# Mutating an antibody against the UPF0102 protein FD145_541

The target was FD145_541, a UPF0102 protein from the Cyanobacteriota/Melainabacteria group. The site ran along a helix near its N-terminus, where isoleucines sat among polar residues, and extended onto neighbouring strands bearing arginines.

Target sequence: MGKESFQIGITGEIIAVEYLTQKGLSVIDRNFHSQQGEIDIIAKDGDIIVFVEVKYYSFRSYGSPLGSVRKSKRQSIIHAAQTFLYKKNLRQINCRFDVISIYRDSGGKTNIDYIKDAFYVN

Starting antibody Fv: VH: QITLKESGPTLVKPTQTLTLTCTFSGFSFSKSGVIISWIRQPPGKALEWLASIFSDDHKLNNPSLKSRLTVTKDTSKNQVVLTMTNMDPVDTATYYCARLRFTEDYYLIIDVWGQGTLVTVSS VL: DIQMTQSPSSLSTSVGDRVTITCRASQGIYNDLAWYQQKPGKAPKLLIYAADELQSGVASRFSGSGSGTDFTFTISSLQPEDVATYFCQQFLDFPGTFGQGTKLEIK

Predicted complex (target, then binder):
Amino acid sequence: MGKESFQIGITGEIIAVEYLTQKGLSVIDRNFHSQQGEIDIIAKDGDIIVFVEVKYYSFRSYGSPLGSVRKSKRQSIIHAAQTFLYKKNLRQINCRFDVISIYRDSGGKTNIDYIKDAFYVN
Amino acid sequence: QITLKESGPTLVKPTQTLTLTCTFSGFSFSKSGVIISWIRQPPGKALEWLASIFSDDHKLNNPSLKSRLTVTKDTSKNQVVLTMTNMDPVDTATYYCARLRFTEDYYLIIDVWGQGTLVTVSS
Amino acid sequence: DIQMTQSPSSLSTSVGDRVTITCRASQGIYNDLAWYQQKPGKAPKLLIYAADELQSGVASRFSGSGSGTDFTFTISSLQPEDVATYFCQQFLDFPGTFGQGTKLEIK
């Protein structure tokens, strides 16, 4: 059973995309990379550009703080988001940073916690 | 009723490029949770996933076939197209297009298959 | 890649008999296993997903069980229309992989 936790990879990202789409968001990019960092999913919620961090948990990690992103990772995501907006010539666009946490419990059930506005630019 | 139908050549010479079209009806590709995939079955062997395309144009190819595969879509025609380069006799198989989707509890399944088309690669 | 090993490769039995087919994964896949039926000359059809969940419209004589690496597909009472090849599939992660199939015949 412990070995199953290492097999949630590409499918975890696909689950996140499916979940966001069911919530009405339109996914516009995945796995955006910049020199300063990366963004797992970029989506639109109406006129808002949403930068989404996807967190995968093994069942051994169950109970870790959901939705939290370390300060250095937050800054990396913010810098990558700024790079994306610059490259797309998007100015004066409302943005937010969300987190999706995905984990499989011991019975194999997928659990998803979605935190809107999980962190802000400061 | 949901249907998927493969079309394209049934005979290809070695080194040629295979182009197959999947035409589907009874659902919208623009809806979330729909993934169109290509799967093949060589005679007497297991089914093998080739490539998948998502409604947002994200694509996944079987890494063992790497750059040989290209998958594209035309949402207005309800079509997905597979291109496979440098065909070899070992690529002789029945080629299926298939609809993948998530169940409510996030299992990925193939819920609809096309009838398949046999492609023979020989000189 | 996650390899799926299916046994037996073929099976011949009588109408009314209980049929058991097994599938083993090379590593743990939770319960992310599906069973398909492919009748001669026809497209495959999904019977069971999540190891034991019967797809809508599928006869109740079909069932599945197992988790982790070892999975079982059962037909409780074989019917003539059940002549087909049966195969398992995992899609826990890409690439999705299939068992080689079990050809079921009536003797």

All structures and binding effects described here were computed, and none was measured. Antibody residues are labelled heavy or light, while unlabelled residues belong to the target. Numbering is sequential along each chain rather than by an antibody scheme.

1. The first trial made light F91T and light D93I in the starting design. Light F91 had grazed T11, while light D93 had hydrogen-bonded to T11 and to the backbone of I10 and T11. The prediction was an improvement, and this variant became the current lead. Light T91 made no lasting contact, and light I93 rested against I8. A nonpolar contact may have suited this stretch of helix better than an aspartate, which is costly to strip of water, though either mutation could have contributed.

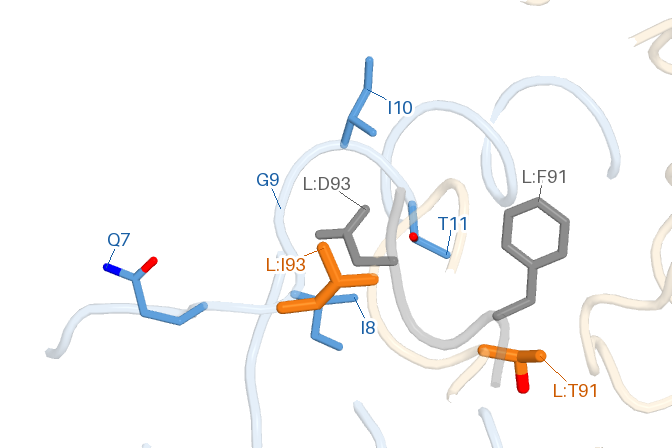
Light D93I and light F91T are shown by Q7, I8, I10 and T11, with old side chains gray, new ones orange and target residues blue. Each close-up shows one of several predicted models, with close polar atoms joined by dashes; some don't hold up in repeat predictions, and the text doesn't count them.

2. Next came heavy Y106F, light Y30W and light F94Y. Heavy Y106 had touched I15, E18, T110 and I112 and hydrogen-bonded to Q22. Light Y30 had met R104 and G108, and light F94 had met T11 and I14, its backbone bonding to T11. Swapping in the three weakened predicted binding, so they were dropped. Heavy F106 touched E18, Y19, Q22 and I112, light W30 only brushed D105 and G108, and light Y94 lay against I10 and I14. Both hydrogen bonds disappeared and the light chain's packing on R104 was lost, which may together have caused the decline.

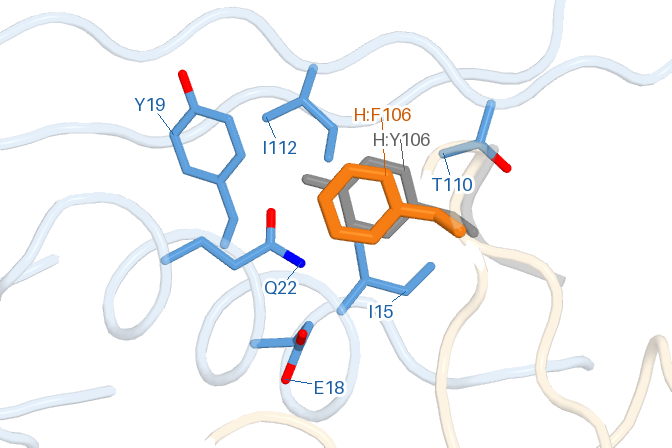
Heavy Y106F is shown with I15, E18, Y19, Q22, T110 and I112.

3. This trial combined heavy Y106S, light Y30F and light I93L. Heavy Y106 had spanned helix and strand, light Y30 had touched R104 and G108, and light I93 had touched I8. With these in place, the current lead was roughly matched in predicted binding, and it stayed. Heavy S106 just reached T110, light F30 kept R104, and light L93 met Q7 and I8. The contacts did not explain why losing so large a side chain cost so little.

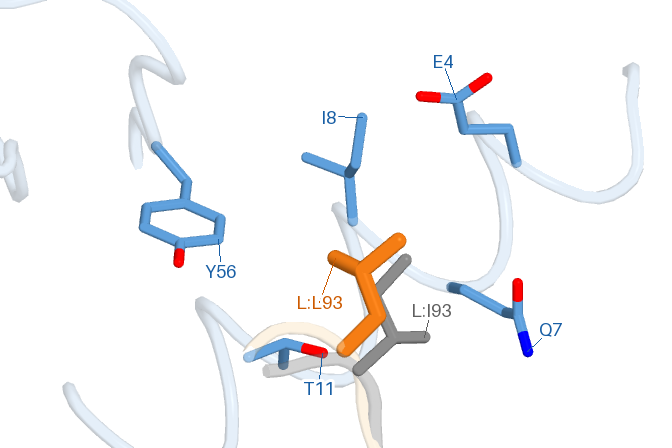
Light I93L is shown with E4, Q7, I8, T11 and Y56.

4. Heavy G33S and light L92H changed two marginal contacts: the glycine had skimmed E18, and the leucine T11 and R104. The computed result was a gain over the current lead, and both were carried forward. Heavy S33 hydrogen-bonded to E18, while light H92 remained marginal. Heavy Y106 traded I15 for Y19, and heavy S32 left T21. Offering the glutamate a hydroxyl plausibly helped, although the histidine may have mattered too.

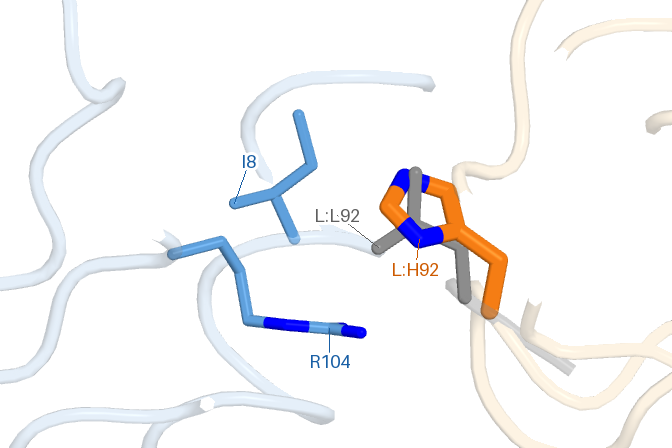
Light L92H is shown with I8 and R104.

5. Heavy H58Y was paired with heavy L108I. The histidine had leaned on R30, and the leucine had no consistent partner. Swapping them in left predicted binding about the same, so neither was kept. Heavy Y58 also leaned on R30, heavy I108 brushed I14, and heavy Y106 regained I15. One ring apparently did much the same job as the other.

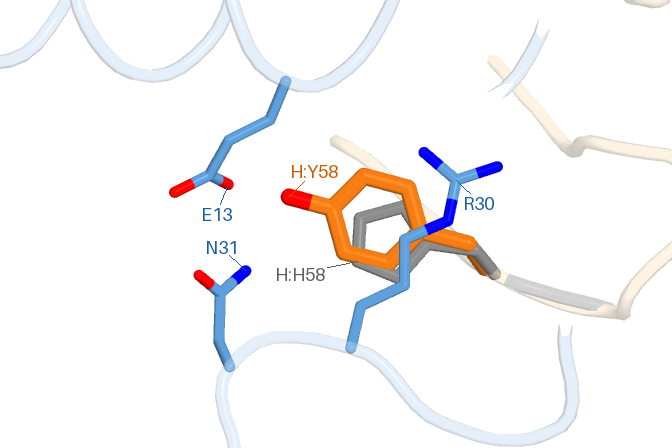
Heavy H58Y is shown with E13, R30 and N31.

6. Heavy L108I returned alongside the reversion light H92L. Heavy L108 had lacked a steady contact, and light H92 had grazed T11 and R104. With these changes, the current lead remained the better predicted binder. Heavy I108 brushed I14 and the light L92 backbone bonded to T11, but light D1 lost its salt bridge to K3 and light N31 its hydrogen bond to R104. Since heavy L108I had been tolerated in trial 5, the reversion was the likelier cause, perhaps through those indirect losses.

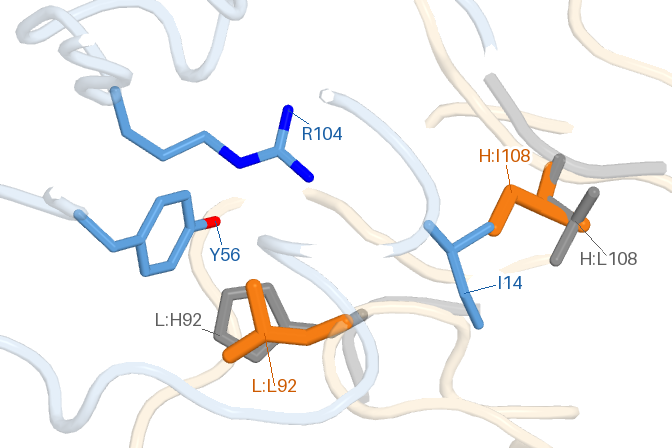
Light H92L and heavy L108I are shown with I14, Y56 and R104.

7. Heavy H58Y, heavy E104K and heavy Y107R went in together. The histidine had rested on R30, the glutamate had no regular contact, and the tyrosine had skimmed R104 and G108. The prediction was an improvement, and all three joined the current lead. Heavy Y58 kept R30, heavy K104 stayed unengaged, and heavy R107 sat near R104, normally a repulsive pairing. However, heavy D105 now touched K109 and formed backbone hydrogen bonds with T110. Better seating of this loop, CDR-H3, on the strand may have outweighed both the repulsion and the lost contacts of heavy F102 with I15 and light N31 with R104.

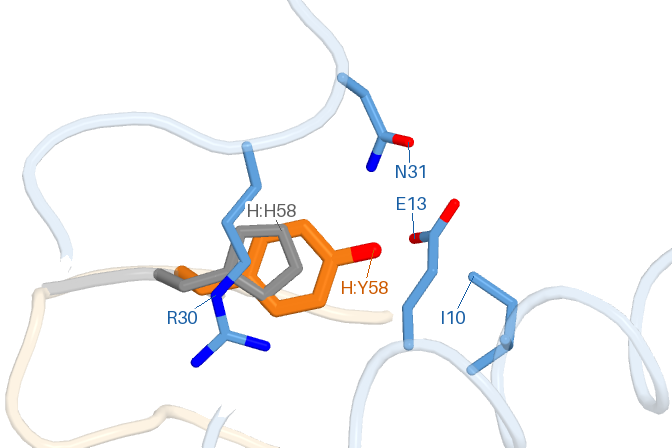
Heavy H58Y is shown with I10, E13, R30 and N31.

8. The reversion heavy R107Y came with heavy L108I. The arginine had been close to R104, and the leucine had grazed I14. Swapping in the pair gave a weaker predicted binder, which was set aside. Heavy Y107 skimmed R104 and G108, and heavy I108 still grazed I14, but heavy D105 lost its hold on K109 and T110. This suggested that the arginine helped indirectly, by shaping the loop.

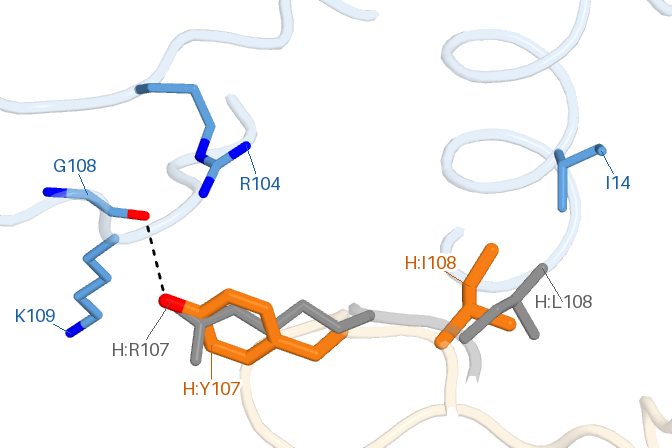
Heavy R107Y and heavy L108I are shown with I14, R104, G108 and K109.

9. Heavy F102W and heavy Y106M replaced two aromatics. The phenylalanine had covered I14 and E18, and the tyrosine I15, E18, Y19, Q22, T110 and I112. Against this variant, the current lead was by far the better predicted binder. No reliable bound arrangement emerged, so new contacts could not be assigned. Tryptophan may have been too bulky for the spot, but that was only a guess.

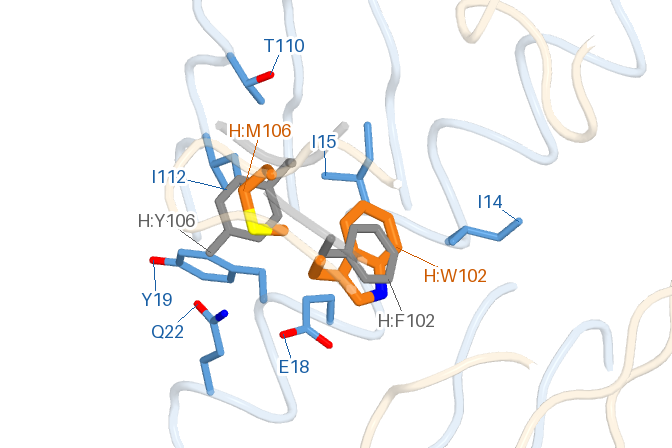
Heavy Y106M and heavy F102W are shown with I14, I15, E18, Y19, Q22, T110 and I112.

10. This trial made heavy D56Y and heavy L60M. The aspartate had formed a salt bridge with R30, and the leucine had touched I10. The computed result was a step back, and neither was kept. Heavy Y56 lay against V17 and R30, and heavy M60 retained I10. Heavy D105 lost its packing on K109 and T110 and a hydrogen bond, so the cost may have arisen partly away from the mutations.

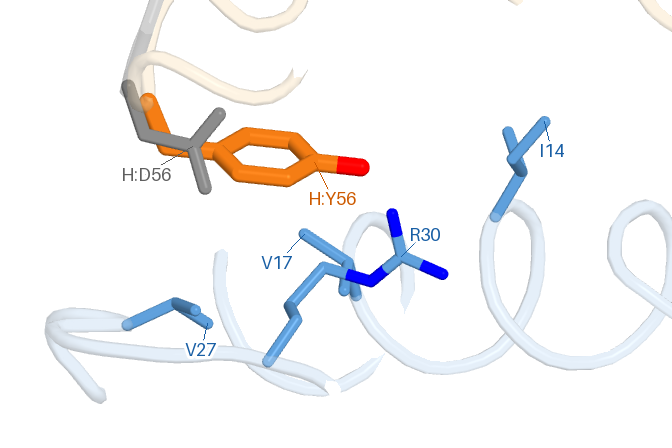
Heavy D56Y is shown with I14, V17, V27 and R30.

11. Heavy S32Q accompanied heavy F54E. The serine had no stable contact by now, whereas the phenylalanine had sat on I14. Swapping them in left a far weaker predicted binder, and the current lead stood. The complex could not be modelled with confidence. Putting a charge where a ring had covered an isoleucine seemed the likelier problem.

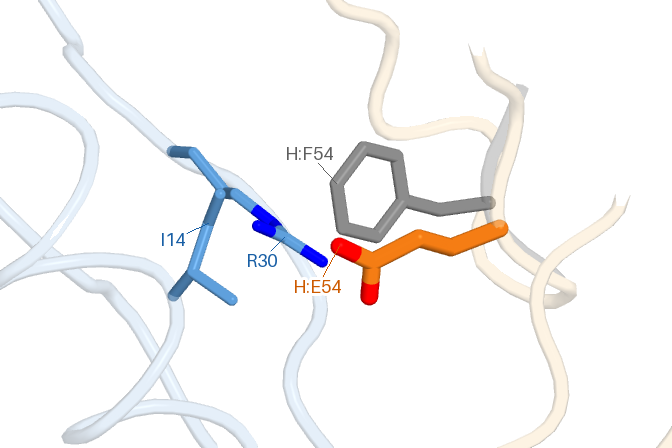
Heavy F54E is laid onto the earlier design's pose, beside I14 and R30.

12. Heavy D56E, heavy F102N and heavy D105Y followed. The original residues had respectively paired with R30, covered I14 and E18, and held K109 and T110. With all three changed, predicted binding fell far below the current lead's, and the variant was discarded. Its placement on the target was uncertain. Disturbing the helix packing and the strand contacts at once may have been too much.

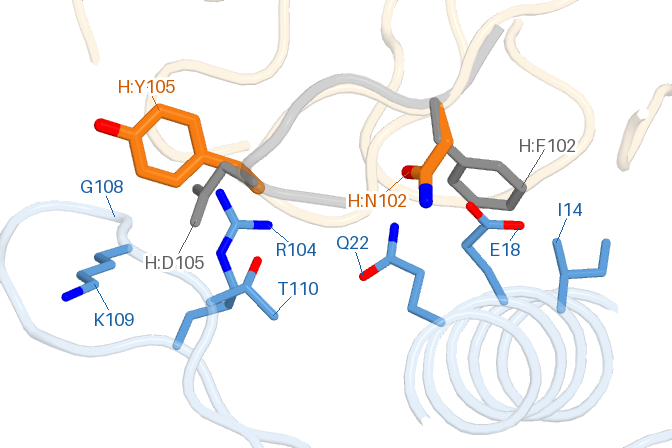
Heavy D105Y and heavy F102N are laid onto the earlier design's pose, near I14, E18, K109 and T110.

13. Heavy D56Y was tried again, now with heavy R107L. The aspartate had bridged to R30, and the arginine had neighboured R104. The prediction was a regression, so the current lead stayed. Heavy Y56 touched V17 and R30 and hydrogen-bonded to the latter, while heavy L107 scarcely met R104. Heavy D105 again loosened from K109 and T110, a possible cause shared with trial 10.

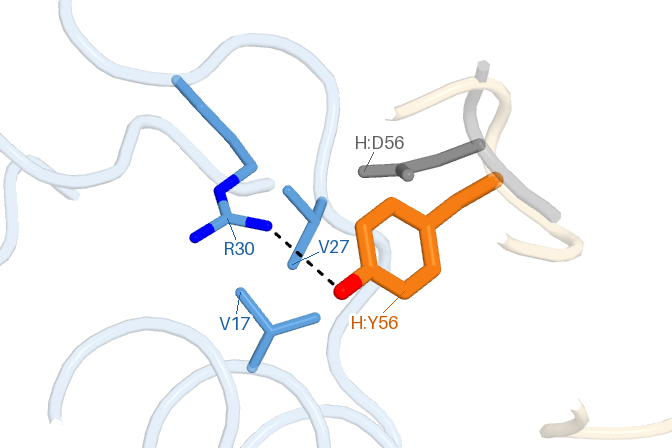
Heavy D56Y is shown with V17, V27 and R30.

14. Heavy Y106F came with two reversions, heavy Y58H and light I93D. Heavy Y106 had spanned helix and strand and bonded to Q22, heavy Y58 had touched R30, and light I93 had met Q7 and I8. Swapping in the set lowered predicted binding, and it was dropped. Heavy F106 kept the packing without the hydrogen bond, heavy H58 kept R30, and light D93 only brushed T11. Heavy L60 also left I10, and light D1 lost a bond to Q7. Losing the light-chain isoleucine plausibly contributed, consistent with trial 1, but its effect was not isolated.

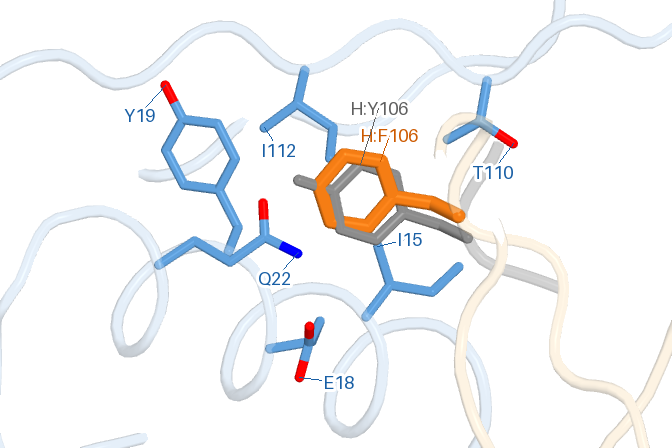
Heavy Y106F is shown among I15, E18, Y19, Q22, T110 and I112.

15. Heavy Y106G was combined with heavy L108T. The tyrosine had lain between the helix and T110 and I112, and the leucine had grazed I14. With these in place, the current lead remained much the better predicted binder. Heavy G106 just reached I15, heavy T108 grazed I14, the antibody shifted, and heavy D105 lost part of its grip on T110. Because serine had been tolerated in trial 3, lost bulk alone seemed insufficient; glycine's flexibility, the threonine or the since-altered loop may have mattered.

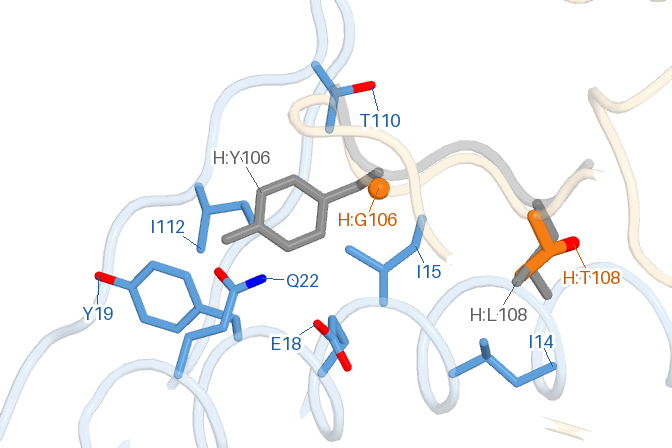
Heavy Y106G and heavy L108T are shown with I14, I15, E18, Y19, Q22, T110 and I112.

16. Heavy D56P and light D32G replaced aspartates that had formed salt bridges with R30 and R104, respectively. The prediction was essentially no change, and the current lead was retained. Neither new residue held a contact, and light Y30 left R104 while light I93 left I8. Light H92, however, gained hydrogen bonds to R104. These may have compensated, or the salt bridges may have been worth little, as is common near solvent.

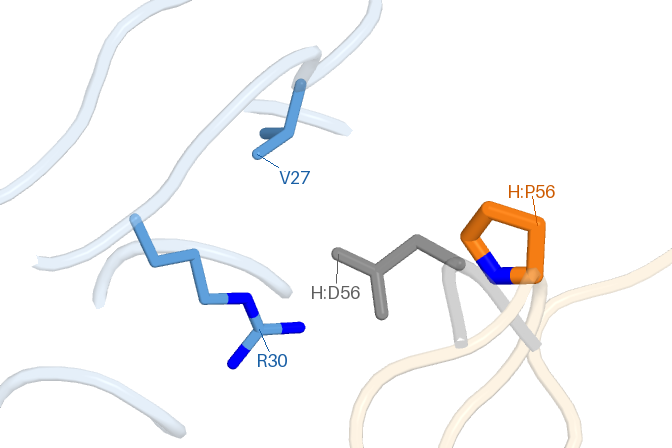
Heavy D56P is shown with V27 and R30.

17. Heavy D56G was paired with heavy R107D. The aspartate had bridged to R30, and the arginine had sat near R104. Swapping in both made predicted binding far weaker, and neither was kept. Neither new residue engaged the target consistently, even though heavy D107 was opposite in charge to R104. Heavy D105 lost K109 and its hydrogen bonds with T110, again pointing to loop seating as a likely factor.

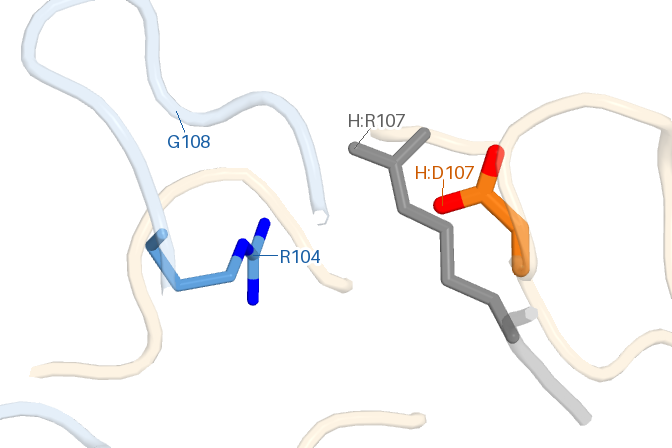
Heavy R107D is shown with R104 and G108.

The best design overall came from trial 7, with a confidently modelled interface and far better predicted binding than the start. It carried heavy G33S, heavy H58Y, heavy E104K and heavy Y107R, plus light F91T, light L92H and light D93I.

Final sequence: VH: QITLKESGPTLVKPTQTLTLTCTFSGFSFSKSSVIISWIRQPPGKALEWLASIFSDDYKLNNPSLKSRLTVTKDTSKNQVVLTMTNMDPVDTATYYCARLRFTKDYRLIIDVWGQGTLVTVSS VL: DIQMTQSPSSLSTSVGDRVTITCRASQGIYNDLAWYQQKPGKAPKLLIYAADELQSGVASRFSGSGSGTDFTFTISSLQPEDVATYFCQQTHIFPGTFGQGTKLEIK

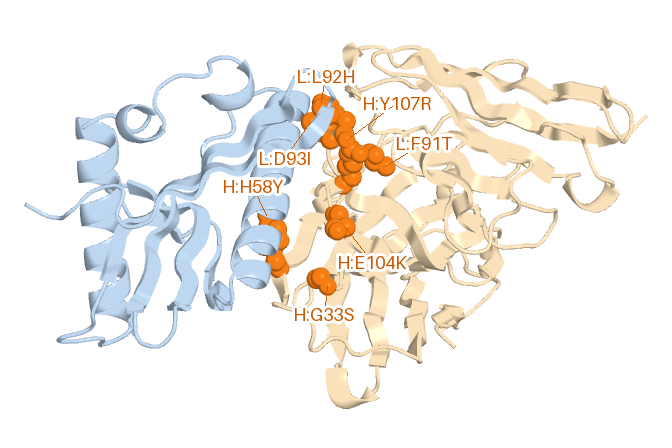
The whole final complex is shown with the target pale blue, the antibody pale orange and side chains that differ from the start as orange spheres.

For this target, the predictions favored nonpolar cover along the helix: phenylalanines at heavy 54, heavy 102 and light 94 around I14, leucine at heavy 60 on I10, and an aliphatic residue at light 93 against Q7 and I8. Tyrosine at heavy 106 linked helix and strand, although one early variant tolerated serine there. They also favored heavy D105 seated against K109 and T110, apparently supported by arginine at heavy 107. Histidine or tyrosine at heavy 58 served beside R30, while the salt bridges to R30 and R104 looked replaceable.

The changes to avoid, all judged within combinations, were polar replacements for the rings on I14, tryptophan at heavy 102, glycine or methionine at heavy 106, tyrosine or glycine at heavy 56, and replacing heavy R107, even with an acid that looked complementary to R104.